Substitutions in a minibinder against a RelE/RelB antitoxin

The target is the antitoxin of a RelE/RelB toxin-antitoxin system from Thermoactinomycetaceae.

Target sequence: MLMQPALSTDVRKNWSEFFDMVVRGKPQAVQRNRDLAMFIALPHMREILKRYRFTLEIIQEDDGSFTGELQEVDLMWNTDSIDQLKKILAQDLMEYARNYMEEFNLHFHSPNRRDHFPYVLHVLIHDNLVDIVKLIDGDLERT

Starting binder: DDEEEIYERILMIMDFLYDKLMDIIKEELKSNGDPSEKKELRLLMILINQLFRGFQEMFLEFIERRRRR

Modelled complex:
């Protein structure tokens, strides 16, 4: 590993100093035996995750209703209210992200869901629905 | 064999089946010129998506109960 890891015993002995170095300095790797882990401050994680956004594709149906999809995570809904469509999909996204982390190994090792992980993580580092709605970029399409 | 391996294999089979169903519907959606029929196909996609997610949620609850024994 090109990054020089800290030993887990040293981190344990000096936890407060190590945590401060991560938060105020830079990402740190930690090694215990053959296992490696990384500690990354939330602002740095936000920089990594900022490109993982959701594209809302909207189709106005012949009857005036709207069908929307978040293709990055395969979520879809149909409703009569375009104002509600984005909110409903954001709520569904938050629930999906929570379930993903609750059963992480099963989701992450599924071929269809492995690629969802950075999007899920990006959702989970936010605080509320309003923030999640801001991650969704929307277009209106007619087909 | 390993209980976790069986659960992962079931989830992989569900993912494969879901993709095949969606491919079939998406192919018909591309060739269909009738706006009303296209909406019905999209509603079918939503139905299938919700059914598989619902099953996944129930299956994950089943797995969690098994881990606690």

Effects on binding are judged from models of the complex, so structures and outcomes alike are computed rather than measured.

1. What does L11M/E57V/I63V do to the binder? It is predicted to be harmless but no improvement, so the starting design remains the parent sequence. On helix 2, E57V removes a negative charge near target E95 but also a hydrogen bond to target N99. V63 gains packing against target L106 while M11, on helix 1, loses most of it. These effects may cancel.

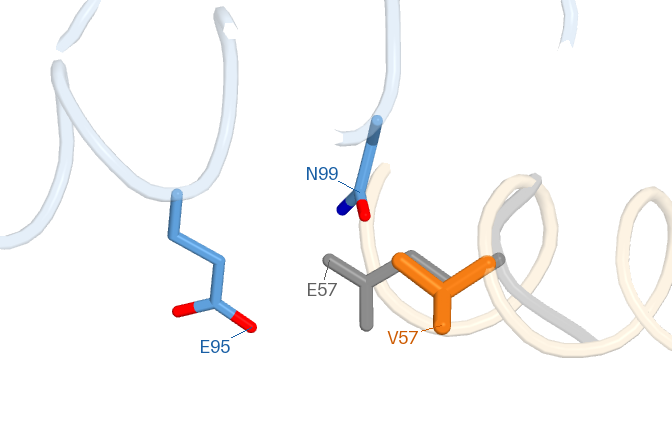
E57V beside target E95 and N99, with the old side chain gray, the new one orange and target residues blue. In every panel, a dashed line is a polar contact in that particular model; some don't hold up in repeat predictions, and the text doesn't count them.

2. How does I13E/K39S/N49V fare? Predicted affinity is lower. On helix 2, S39 hydrogen-bonds to target E61 but lacks lysine's salt bridge to target D63. V49 loses asparagine's hydrogen bond to the target's D74 backbone and its contact with target M76. Position 13 makes no lasting contact, so the helix 2 losses are the likelier cause.

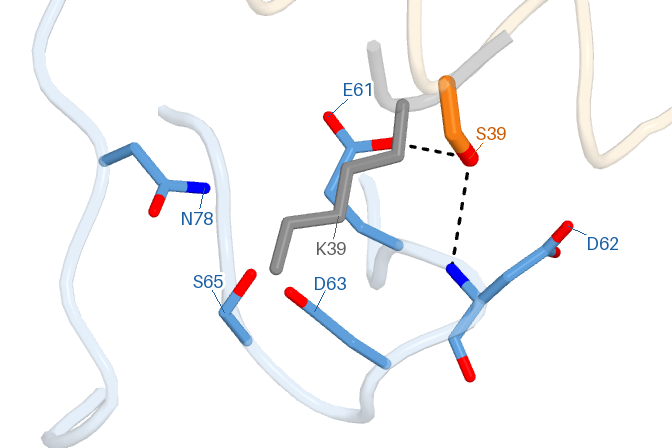
K39S with target E61, D62, D63, S65 and N78.

3. Does M45D/L60Q/R67Y change anything? Predicted affinity is about the same, although the binder shifts on the target. D45 still lies against target M76. Q60 gives up leucine's contact with target L106 and hydrogen-bonds to target E103, perhaps offsetting the lost salt bridge between that glutamate and binder R67.

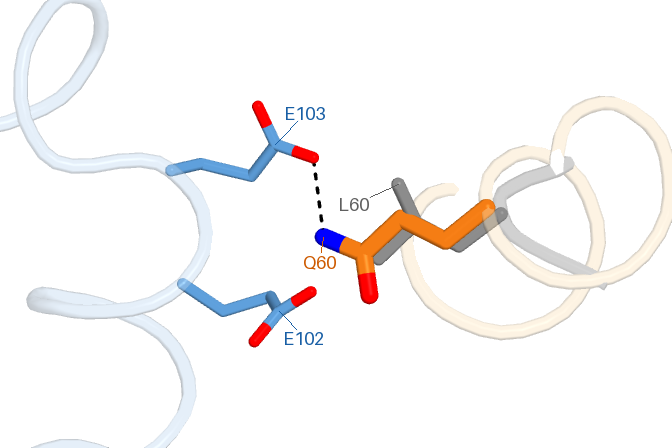
L60Q near target E102 and E103, with the old binder laid onto the new pose.

4. What about Y18T/M45L/Q50V? This mutant is predicted to be harmless, with no gain. T18 loses tyrosine's hold on target D74, V50 only grazes target W77, and L45 preserves packing with target M76. A new salt bridge from binder K26 to target D74 may compensate for the losses.

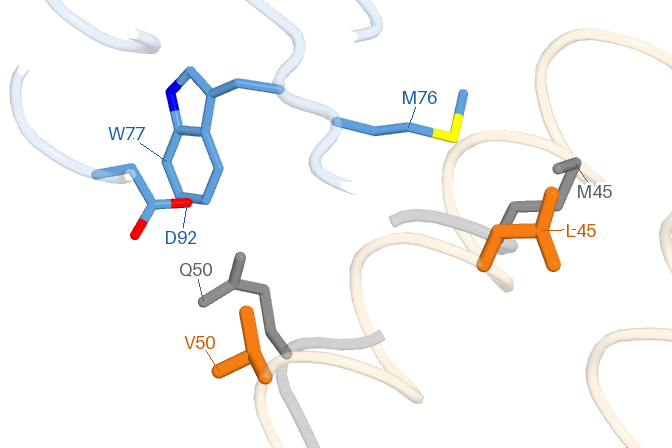
Q50V and M45L with target M76, W77 and D92.

5. What follows from P35H/R42N/L43T, all on helix 2? Predicted affinity is far lower, and the binder cannot be placed reliably. In the parent sequence, P35 touches target D62, L43 touches target N78, and R42 lies across target I59 and T67 while pairing with target E61. Asparagine lacks arginine's reach and charge, a plausible cause, though any of the three substitutions could contribute.

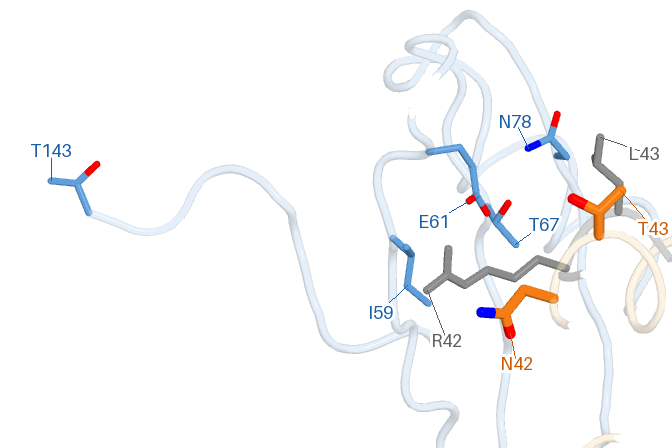
R42N and L43T with target I59, E61, T67 and N78.

6. How does L11M/R42E/R67Q compare? It is predicted to be very harmful, leaving no trustworthy binding arrangement. Earlier mutants tolerate L11M and the loss of R67, which casts suspicion on R42E: it would put a negative charge beside target E61, where a positive one forms a salt bridge.

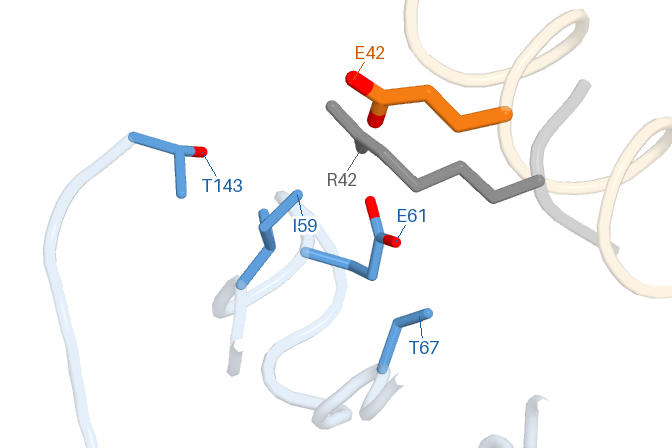
R42E with target I59, E61 and T67.

7. What happens with L11Y/M12W/L43A? Predicted affinity is higher, and this mutant becomes the parent sequence. On helix 1, Y11 keeps leucine's contact with target L106, extends to target H107, S110 and R113, and hydrogen-bonds to the histidine. W12 settles against target P111, and binder E8 now engages target N105, L106 and H109. The larger aromatic surfaces probably outweigh A43's lost contact with target N78.

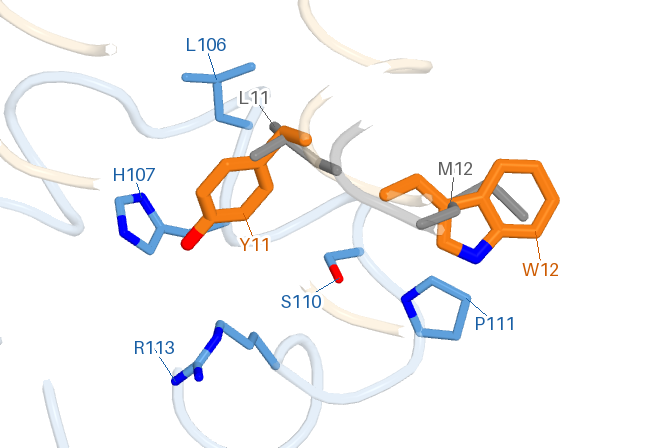
L11Y and M12W with target L106, H107, S110, P111 and R113.

8. Where does R42K/I46T/R67V lead? To far lower predicted affinity and an uncertain placement. The parent sequence uses I46 to cover target M76, W77 and N78, and R67 to pair with target E103. Lysine preserves the charge at position 42, so either arginine's shape matters or the accompanying substitutions do the damage.

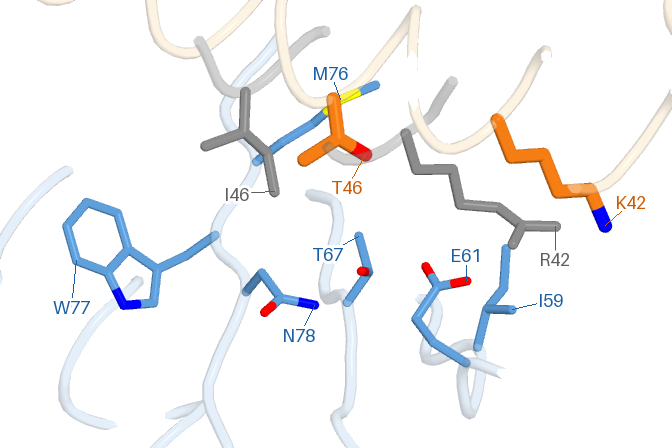
I46T and R42K with target I59, E61, T67, M76, W77 and N78.

9. What do the helix 2 charge reversals E57R/E64K/R65E do? They are predicted to be helpful, and all three enter the parent sequence. Binder E57 and E64 sit near target E95 and E102, respectively; R57 and K64 turn those likely repulsions into salt bridges. Position 65 has no stable target contact, so the new charge pairs probably explain the gain.

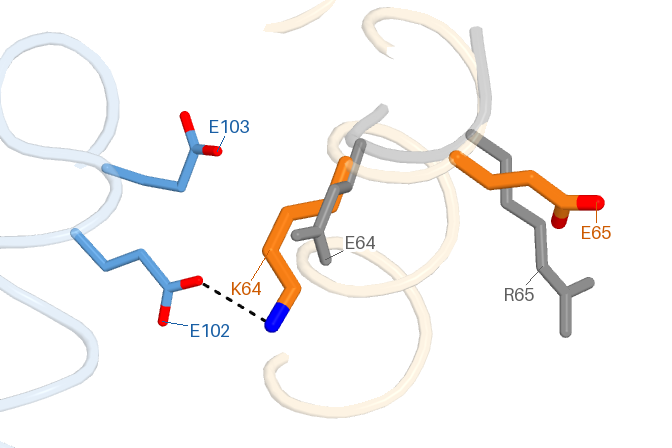
E64K and R65E with target E102 and E103.

10. How does the binder respond to F16L/N49G/R57K? Predicted affinity is far lower. K57 retains the salt bridge to target E95, and position 16 remains peripheral. G49, however, loses the contacts with the target's D74 backbone and M76. Since glycine also tends to destabilize helices, N49G is the leading suspect.

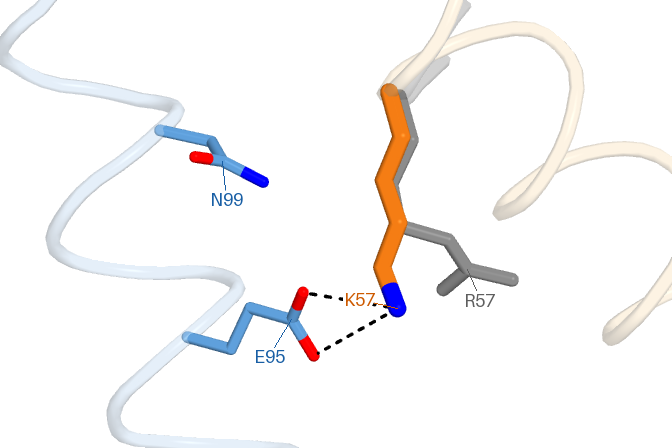
R57K with target E95 and N99.

11. What is the effect of Y18N/Q50L/L60E? The combination is predicted to be very harmful. L50 still meets target W77, but N18 loses target D74. E60 gives up leucine's packing with target N99 and H107 and sets an acid against target E103. Because an earlier mutant tolerates losing Y18, this charge mismatch seems the stronger explanation.

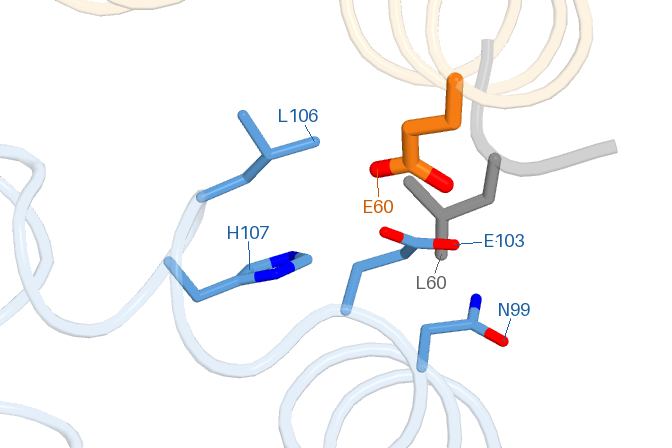
L60E with target N99, E103, L106 and H107.

12. And E8S/M45F/F52L? Predicted affinity is much lower. The short S8 loses glutamate's contacts with target N105 and H109 and only brushes target L106, while binder Y11 and W12 also shed packing. F45 still meets target M76 and position 52 stays marginal, suggesting that the trouble lies in a loosened helix 1.

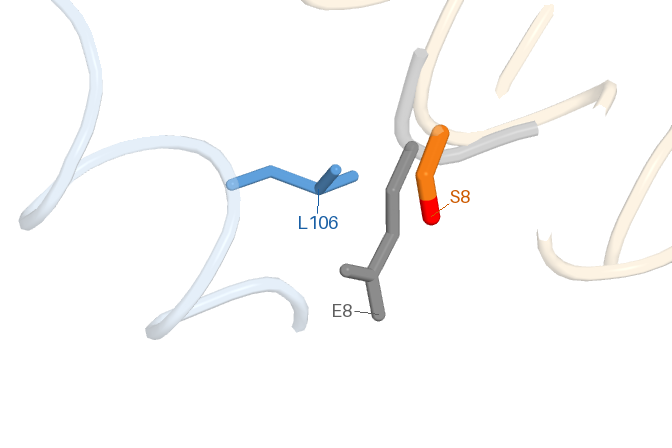
E8S near target L106, with the old binder laid onto the new pose.

13. What comes of D15W/I46A/R53H? This mutant is predicted to be very harmful. W15 rests against target R113 but loses aspartate's salt bridge to it and the hydrogen bond to target S110. The small A46 largely vacates target M76, W77 and N78. H53 adds a hydrogen bond to the target's D74 backbone, apparently too little to compensate.

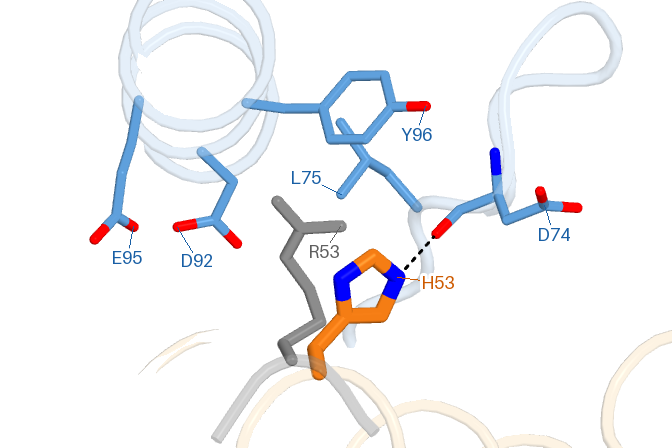
R53H with target D74, L75, D92, E95 and Y96.

14. Does F16L/D19S/R53Q make a difference? It is predicted to be harmless, and the parent sequence stays as it is. L16 skims target N112 as phenylalanine does, S19 exchanges packing on that residue for a hydrogen bond, and Q53 mostly withdraws from target L75. These positions appear to allow some variety.

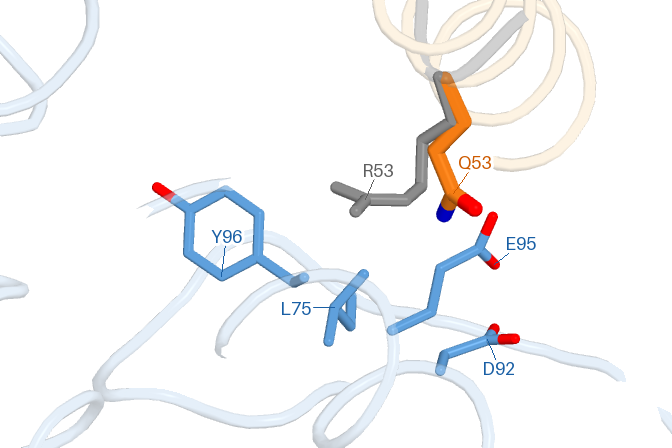
R53Q with target L75, D92, E95 and Y96.

15. How does Y11W/I46Y/L60S turn out? Predicted affinity is lower. W11 hydrogen-bonds to the target's S110 and L106 backbone instead of its H107, and loses target R113. Y46 keeps isoleucine's packing partners and adds a bond to the target's N78 backbone. S60 loses nearly all of leucine's contacts, which, along with a weakened hold by binder E8, may outweigh the new bonds.

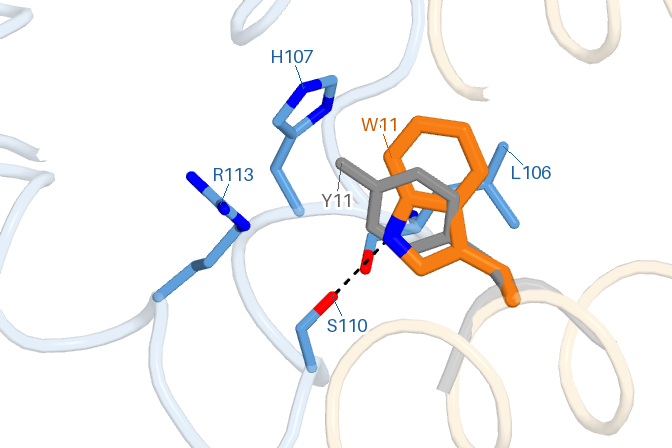
Y11W with target L106, H107, S110 and R113.

16. What does E8K/F16Y/R57Y bring? It is predicted to be harmful. K8 still touches target L106 but loses target N105 and H109, Y57 forfeits the salt bridge to target E95, and Y16 remains at the fringe. Either loss could explain the result, despite added contacts from binder W12.

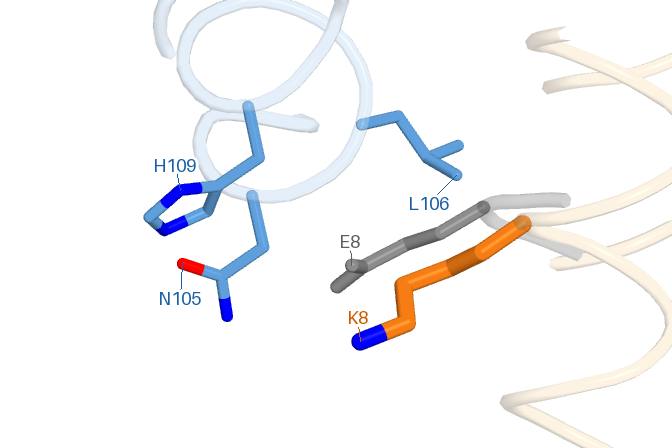
E8K with target N105, L106 and H109.

The best design combines L11Y/M12W/L43A with E57R/E64K/R65E, and its predicted affinity is far higher than that of the starting binder.

Final binder: DDEEEIYERIYWIMDFLYDKLMDIIKEELKSNGDPSEKKELRALMILINQLFRGFQRMFLEFIKERRRR

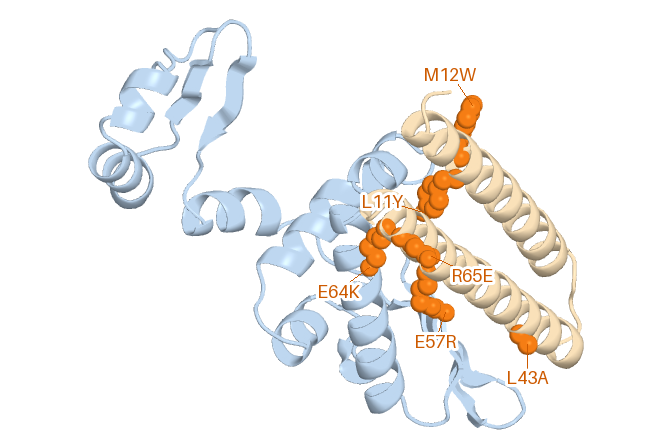
The final complex, with the target pale blue, the binder pale orange and side chains that differ from the start as orange spheres.

On binder helix 1, the predictions favor aromatic Y11 and W12 against the target's stretch from L106 to R113, flanked by E8 to hydrogen-bond with target H109 and D15 to pair with target R113. On helix 2, they favor positive side chains facing the target's acids: binder K39, R42, R57 and K64 opposite target D63, E61, E95 and E102, respectively. Among these sit hydrophobic I46 over target M76 and W77, N49 with an amide for the target's D74 backbone, and L60 against target N99, E103 and H107, though glutamine at 60 is tolerated in one mutant.

The predictions disfavor replacing binder R42, E8, D15 or N49, shrinking I46, and placing serine at 60 or acids at 57, 60 and 64. Because every mutant carries several substitutions, each preference is an inference about a position rather than an isolated effect.